Researcher: The target is the probable chemoreceptor glutamine deamidase CheD from Pararhodospirillum.

Target sequence: MIPMTNDPTISRRRVVDPRTGSTLIRLQRSEHHVSRVLSEVLSCEIAACVALCVHDGQRSLGGMMSVLLPARSQDAMVSAACERYGVHVLERLFIDLERAGGRRTRLEARLYGGAERDPADLSAGPRTVALIERVLEEWGIVISEQDTGGLNVRRVQFSPVTGRARVSVLDEVRADQILLQEVRRAPVLMHGPSGTIEVYE

Starting nanobody sequence: QVQLVESGGGLVQPRGSLRLSCAASGFTFSKYDMSWYRQAPGKEREMVSTIDSNGALTNYSDSVKGRFTISRDNAKNTVYLHMNSLKPEDTAVYYCNAFISRSDPWGQGTQVTVSS

Here is the predicted structure of the unmutated complex.
């Protein structure tokens, strides 16, 4: 098995479940993973972040990403940069999926998270869900299951090979820890060499 | 050159049994998960079962769970599908695949026909 990554700043943690022999791969904000390995299960714990799970049943493979748009800005250049950032995270997932042999036309999508819990901007979760929904609709990808919004903080476990997902609601003590982790991983906006606004991890 | 050759299909009566084999060559078999798929006339190809590279984990579609068993023999570079309690809706061409590259072609498959 060769793990796929296209960004050296993205970290992944692997834990082998000794009971089942499955490998749990934990994803954090702005990370994604594609897998063709039956023993791999992708996992994330998300409050305002949105998890997108995709599965290609014809190739028995799939992937997951977690993303959260930055807080709203009245500055149009900042707002445009934030949207480009969100689309870029989705595109990286789909590029890796296609490199692994998947096809966008065969995908089934599942969408979770996006709670109104980001302390910098309560709308960030819902706005991220809306962005993903618009992109998936434009690309013709069907959402087969969706559990988004509200106040729940969720653990998502997804099998890319089987396309099966399990979603659990976390208690408020754990939820506070997840919120802190999401805030600590917020991307940074900077002016690039050409004067454009860029989003950094 | 990667080759996957399916065999063991045939005509069988309902509630009968068959064992399919898939002989593999041209790659390191023990490094890859193996899957069985099937395609009935007029339908899309669908996953039947997957087994991980060392045989410790298996997965089955809901339609075959409890009736089919996937296994592998890494010394013989072969994956098997033991099919019990066969039903007419199991009638299909059965294929195996390791998905070694993104463009791996499907083989000829082996026909399973369960009389109605």
């Amino acid at each position: 098995m060769i793990p796929m990554t296209n960004d050296p700043t993205i970290s992944r943690r692997r834990v082998v479940d000794p009971r089942t022999g499955s490998t749990l791969i934990r994803l954090q904000r702005s990370e994604h993973h594609v897998s063709r390995v039956l023993s791999e299960v992708l996992s994330c714990e998300i409050a305002a972040c949105v998890a997108l799970c995709v599965h290609d049943g014809q190739r028995s493979l799939g992937g997951m990403m977690s993303v959260l748009l930055p807080a709203r800005s009245q500055d149009a250049m900042v707002s445009a940069a934030c949207e480009r950032y969100g689309v870029h995270v989705l595109e990286r997932l789909f590029i890796d999926l296609e490199r692994a042999g998947g096809r966008r036309t065969r995908l089934e999508a599942r969408l979770y998270g996006g709670a109104e819990r980001d302390p910098a901007d309560l709308s960030a979760g819902p706005r991220t869900v809306a962005l993903i929904e618009r992109v998936l609709e434009e690309w013709g990808i069907v959402i087969s299951e969706q559990d988004t919004g509200g106040l729940n903080v969720r653990r998502v476990q997804f099998s890319p090979v089987t396309g099966r997902a399990r979603v659990s609601v976390l208690d408020e003590v754990r939820a506070d820890q997840i919120l802190l982790q999401e805030v600590r991983r917020a991307p940074v906006l900077m002016h690039g060499p050409s004067g454009t606004i860029e989003v950094y991890e | 050159q990667v080759q996957l050759v399916e065999s063991g299909g045939g005509l069988v009566q309902p509630r009968g049994s068959l064992r399919l084999s898939c002989a593999a060559s041209g790659f390191t078999f023990s490094k890859y998960d193996m899957s069985w798929y099937r395609q009935a006339p007029g339908k899309e190809r669908e996953m039947v079962s997957t087994i991980d590279s060392n045989g410790a984990l298996t997965n089955y579609s809901d339609s075959v769970k409890g009736r089919f068993t996937i296994s592998r023999d890494n010394a013989k570079n072969t994956v098997y599908l033991h099919m019990n309690s066969l039903k007419p809706e199991d009638t299909a061409v059965y294929y195996c695949n390791a998905f070694i590259s993104r463009s791996d072609p499907w083989g000829q498959g082996t026909q399973v026909t369960v009389s109605s």

Modeller: All structures and binding changes here are computational predictions, not experimental observations.

Researcher: With residues numbered sequentially along each chain, how does the nanobody variant T58S/F99M do?

Modeller: T58 in CDR2 only grazes target L38, while F99 in CDR3 rests against target R59 and hydrogen-bonds through its backbone to target R36. The variant ranks far worse than the start, and no reliable pose emerges. Losing the aromatic ring may matter, but the two mutations cannot be separated.

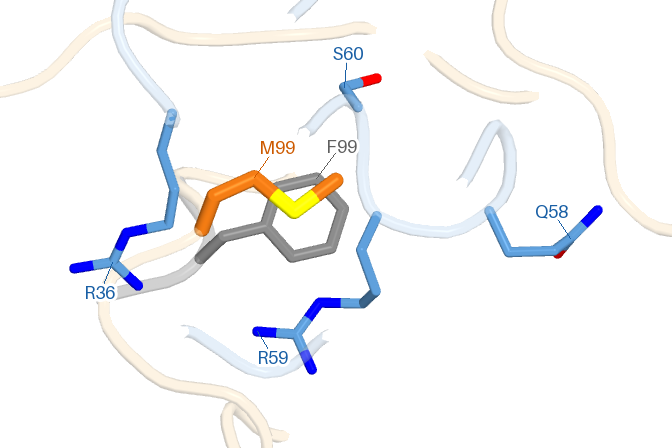
F99M is overlaid on the earlier pose, with the old side chain in gray, the new one in orange and target R36, Q58, R59 and S60 in blue. Here and below, any dashes link polar atoms that lie close in one sampled model; some don't hold up in repeat predictions, and the text doesn't count them.

Researcher: What about S101R, in CDR3?

Modeller: The backbone of S101 hydrogen-bonds to target R59. With arginine there, the design ranks far worse than the start. That bond disappears, and R101 only brushes target R36. Framework Y37 gains contacts with target R59, but framework hydrogen bonds to target G57, Q58 and R164 are lost. In this sequence, the larger residue seems to unsettle the wider interface.

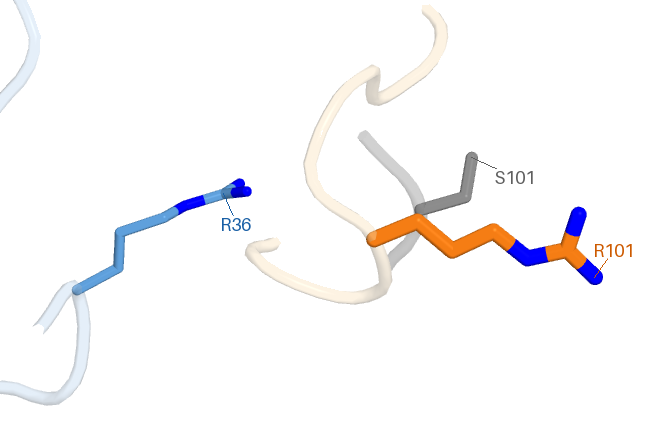
S101R is shown near target R36, with the old binder laid onto the new pose.

Researcher: And L57Y, in CDR2?

Modeller: L57 sits against target S39. The tyrosine variant ranks far worse than the starting design and cannot be placed on the target with confidence. A rigid ring may fit poorly in the space leucine occupies.

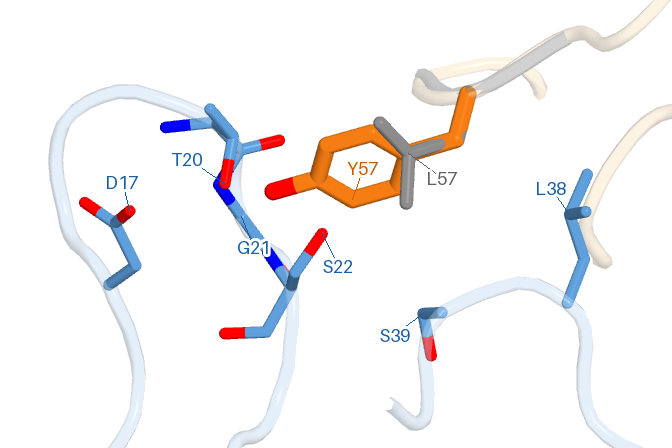
L57Y is overlaid on the earlier pose near target T20, S22, L38 and S39.

Researcher: How does L57H compare?

Modeller: It replaces the same leucine beside target S39, and it too ranks far worse than the start. Again there is no dependable pose. Two different rings with polar groups fare alike, which suggests a preference for leucine's aliphatic shape.

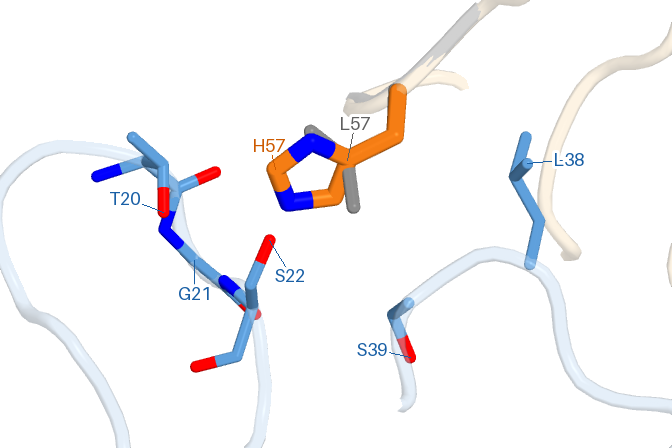
L57H is overlaid on the earlier pose near target T20, G21, L38 and S39.

Researcher: What does S35D do in CDR1?

Modeller: The binder's S35 lies just within reach of target S60. Aspartate ranks far worse than the original serine, leaving the pose uncertain. One possible reason is the cost of enclosing a charge without a partner to balance it.

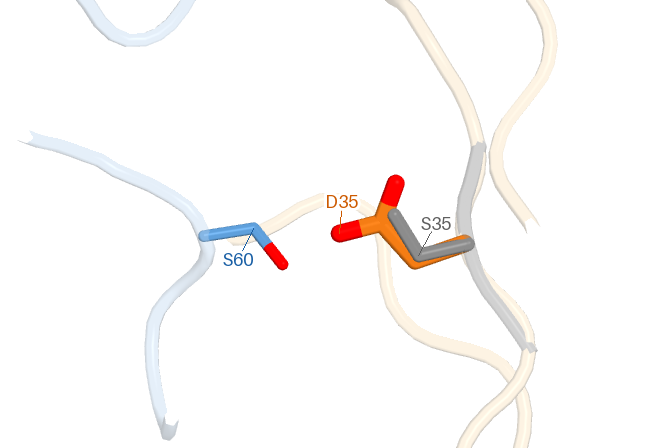
S35D is overlaid on the earlier pose beside target S60.

Researcher: What happens with I100K/S101K in CDR3?

Modeller: I100 lightly touches target R36, and S101 has its backbone bond to target R59. Against the start, the pair ranks far worse. Neither lysine finds a lasting contact, the pose shifts, and binder Y37 loses contacts with target G57, Q58 and the S60 backbone. Repulsion from the target's arginines is plausible, though neither mutation is isolated.

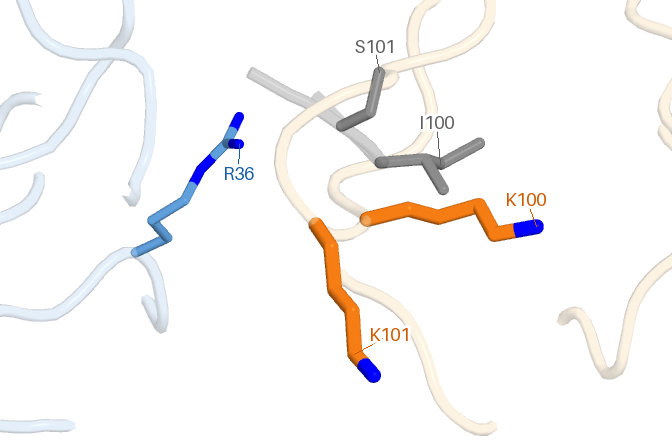
I100K/S101K is shown with target R36.

Researcher: How about D52N, in CDR2?

Modeller: D52 lies against target L38. This variant ranks better than the start and becomes the current lead. N52 keeps the same contact, and binder Y37 gains a hydrogen bond to the backbone of target Q58. A neutral amide of much the same size probably sits more comfortably against a hydrophobic leucine than a carboxylate does.

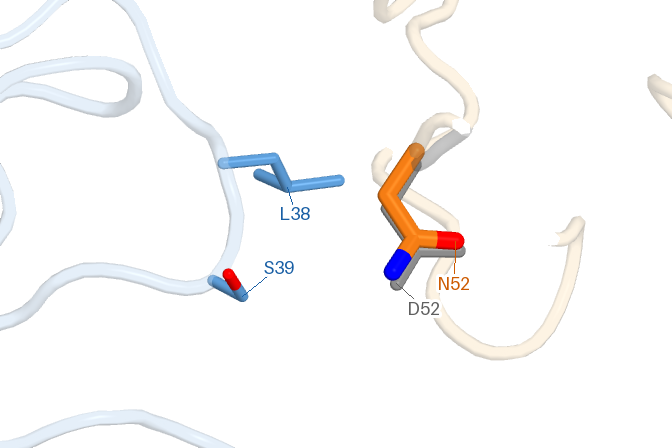
D52N is shown beside target L38 and S39.

Researcher: What comes of adding F99H/S101R?

Modeller: In the current lead, F99 still leans on target R59 and bonds through its backbone to target R36, while S101 only skims both. Together the mutations rank better, and both are carried forward. H99 packs against target R36 and hydrogen-bonds to its backbone, R101 grazes target M4, and binder D104 gains a salt bridge with target R59.

Histidine may help by offering both a ring and polar nitrogens. Still, the gain belongs to the pair, and the earlier result for S101R alone suggests that its effect depends on the surrounding sequence.

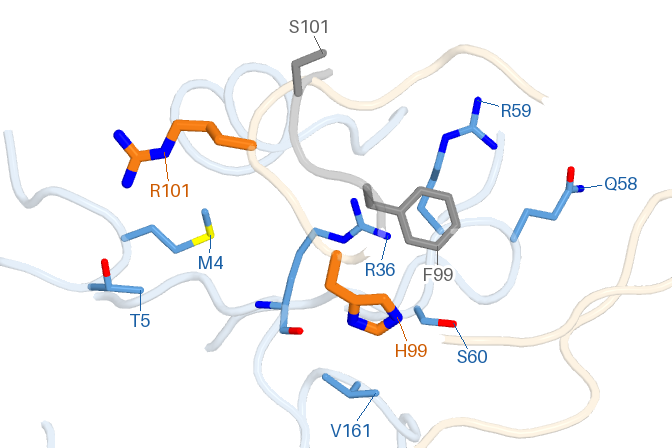
F99H/S101R is shown with target M4, R36, R59 and their neighbours.

Researcher: And N59D/D104Y?

Modeller: N59 in CDR2 rests on target T162 and hydrogen-bonds to target R164, and D104 in CDR3 has that salt bridge to target R59. The variant ranks worse than the current lead. D59 stays on target T162 and forms a salt bridge with target R164. Y104 lies against target R36 and R59, bonding to the latter's backbone. The lost charge pair at binder position 104 may outweigh these additions, but the contacts do not settle it.

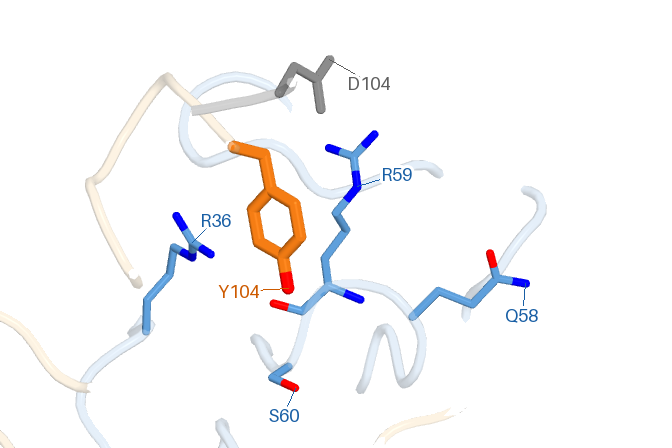
D104Y is shown with target R36, Q58, R59 and S60.

Researcher: What does N52K give?

Modeller: N52 packs against target L38. Lysine there ranks far worse than the current lead. It holds no stable contact, and the nanobody adopts a different pose. Since asparagine outranks both aspartate and lysine, this spot appears to suit a compact, uncharged side chain.

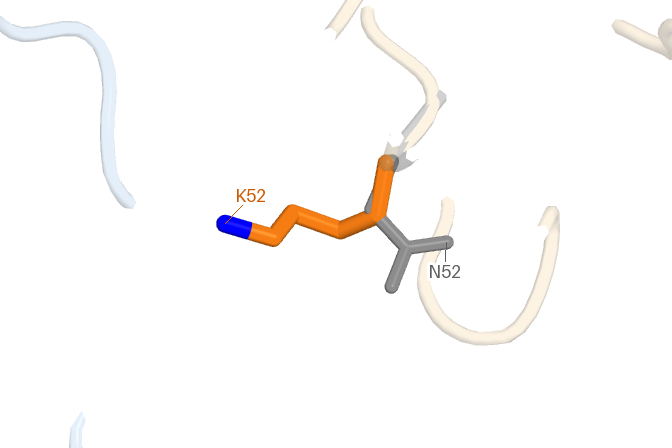
N52K is shown with the old binder laid onto the new pose and no target residue close enough to draw.

Researcher: How does T50W fare, also in CDR2?

Modeller: T50 is another residue resting on target L38. Relative to the current lead, the variant ranks far worse, with no trustworthy pose. Tryptophan is probably too bulky for a space that threonine fits.

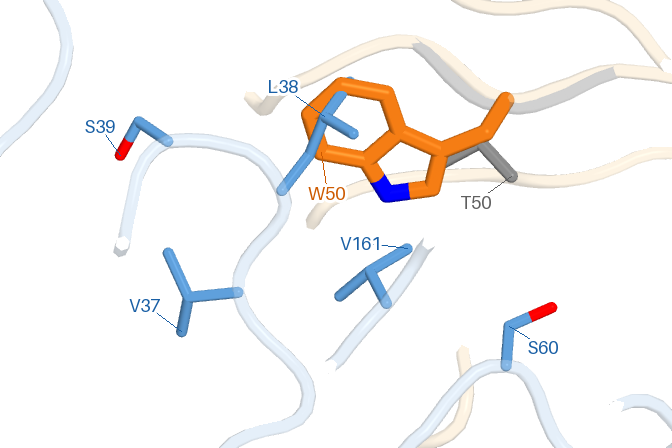
T50W is overlaid on the earlier pose near target V37, L38, S39, S60 and V161.

Researcher: What about S35N/T58Y?

Modeller: Binder S35 and T58 make only glancing contact with target S60 and L38, respectively. The combination ranks far worse than the current lead. Both new residues remain just as marginal, while binder H99 moves its hydrogen bond from the backbone of target R36 to that of target R59. The larger side chains may disturb CDR3 indirectly, though these contacts hardly explain so large a drop.

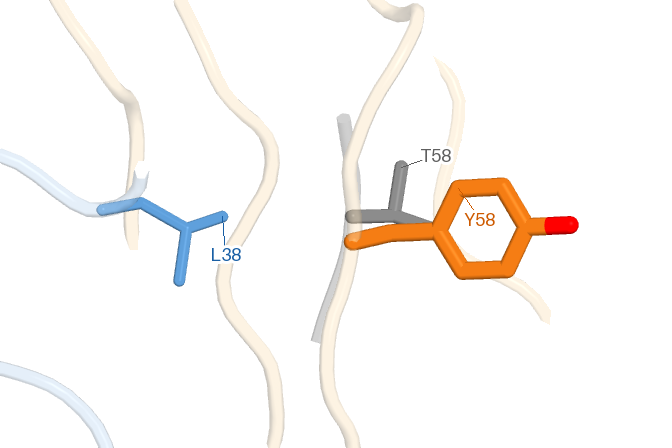
T58Y is shown beside target L38.

Researcher: And S35N/N59S?

Modeller: Besides the serine near target S60, this replaces the asparagine that engages target T162 and R164. It also ranks far worse than the current lead. N35 still only grazes target S60, and S59 brushes target L38 and T162 without bonding to target R164. Serine may be too short there. Every variant that alters binder S35 ranks far worse, so that mutation could contribute too.

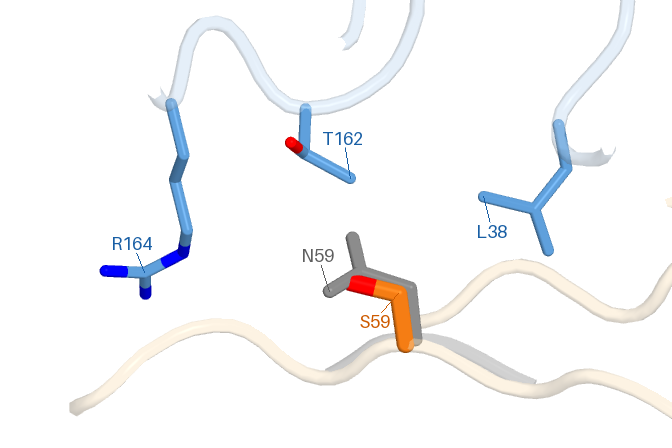
N59S is shown with target L38, T162 and R164.

Researcher: What is the result for S103E, in CDR3?

Modeller: S103 has just a faint contact with target R36. Glutamate ranks better, making this the current lead. E103 packs against target R59 and G101 and forms salt bridges with target R59, R103 and R106. Binder D104 trades its salt bridge with target R59 for a backbone hydrogen bond, and framework W106 settles against that same arginine. The likely benefit is a negative charge on a side chain long enough to reach a positive cluster.

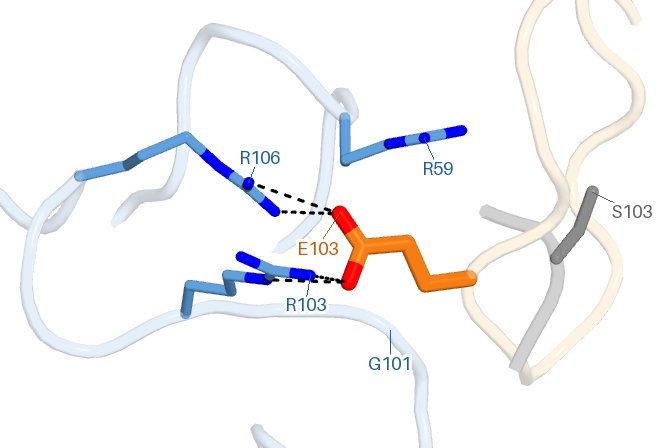
S103E is shown with target R59, G101, R103 and R106, with the old binder laid onto the new pose.

Researcher: What if H99F restores the original ring?

Modeller: H99 lies against target R36 and bonds to its backbone. The reversion ranks worse than the current lead. F99 returns to packing on target R59, with its own backbone bonding to target R36. Hydrogen bonds to target Q58 and R59 appear elsewhere, but binder N97 loses its bond to target R36, binder R101 its bond to target V34, and binder Y37 its packing on target R59. This isolates histidine as the preferred residue here, perhaps because its polar ring helps position the loop.

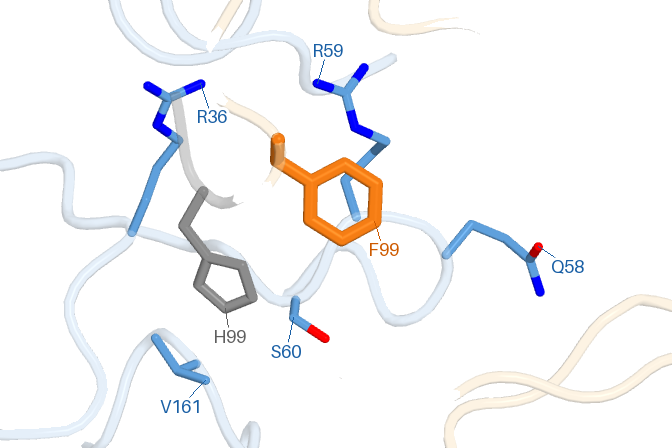
H99F is shown with target R36, Q58, R59, S60 and V161.

Researcher: And the double reversion, H99F/R101S?

Modeller: Alongside the H99 contacts with target R36, binder R101 now bonds to the backbone of target V34 and rests on target A100. Reverting both ranks worse than the current lead. F99 behaves as in the single reversion, and S101 only skims target R36 and R59. Binder R102 loses its backbone bond with target A100 and bonds to target R59 and E98 instead. The loop seems less well seated, but H99F alone already ranks worse, so the share due to R101S is unclear.

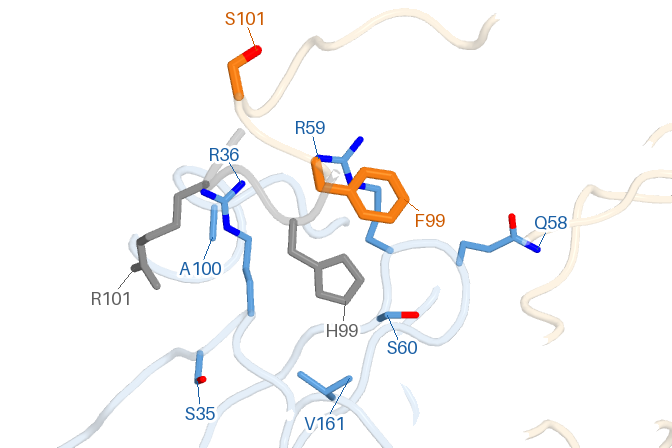
H99F/R101S is shown with target R36, R59, A100 and nearby residues.

Researcher: How does T58M do, back in CDR2?

Modeller: T58 scarcely reaches target L38. The variant ranks about the same as the current lead, so threonine stays. M58 has the same slight contact, which suggests that this side chain contributes little to the interface.

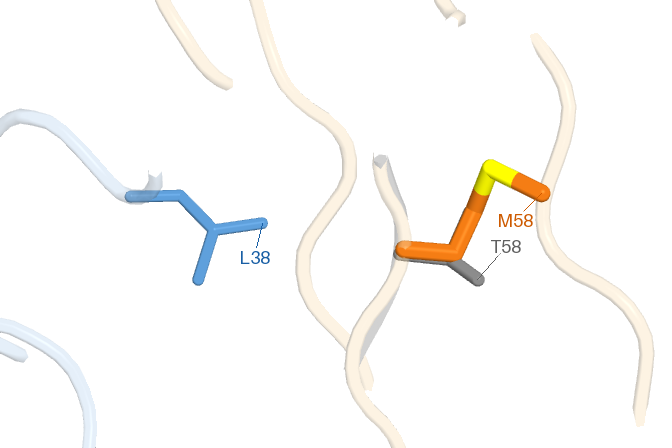
T58M is shown beside target L38.

Researcher: What about R101K/R102N in CDR3?

Modeller: Binder R101 engages target V34 and A100, and binder R102 pairs backbone to backbone with target A100. This variant ranks worse, and the current lead is kept. Neither new residue holds a steady contact, and binder E103 loses its packing on target R59 and its salt bridges with target R103 and R106. The two binder arginines may brace the loop that presents the glutamate, though their roles are not separated.

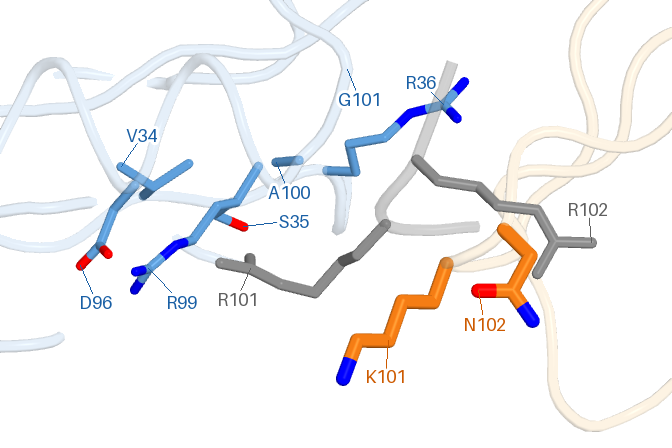
R101K/R102N is shown with target V34, R36, R99, A100 and G101.

Researcher: Which design is best overall?

Modeller: The one carrying D52N/F99H/S101R/S103E. It ranks far better than the start, and its interface is predicted with confidence.

Its sequence is: QVQLVESGGGLVQPRGSLRLSCAASGFTFSKYDMSWYRQAPGKEREMVSTINSNGALTNYSDSVKGRFTISRDNAKNTVYLHMNSLKPEDTAVYYCNAHIRREDPWGQGTQVTVSS

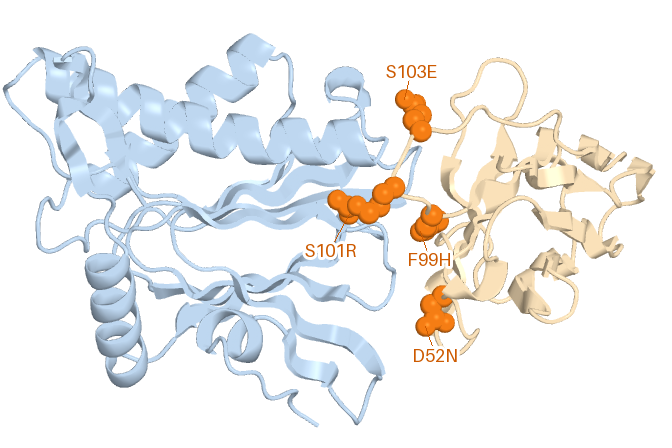
The whole final complex is shown with the target in pale blue, the binder in pale orange and the side chains that differ from the start as orange spheres.

Researcher: What does this target want from a binder?

Modeller: The predictions favor a CDR3 that complements an arginine-rich surface. That means glutamate at 103 to reach target R59, R103 and R106, and histidine over phenylalanine at 99, against target R36. In that setting they favor keeping binder R101 and R102 together, along target V34 and A100.

In CDR2, they favor modest, neutral side chains: T50 and N52 on target L38, L57 on target S39, and N59 by target T162 and R164. The modelled interface also uses binder D33, bonded to the backbone of target L38, and framework Y37, against target Q58 to S60, although neither is varied.

The predictions disfavor a bulky residue at binder position 50, charge at 52 and rings at 57. Replacing the small serine at 35 or placing lysines together at 100 and 101 also ranks poorly. Extra contacts alone do not ensure stronger predicted binding, so each mutation needs weighing against what it displaces elsewhere.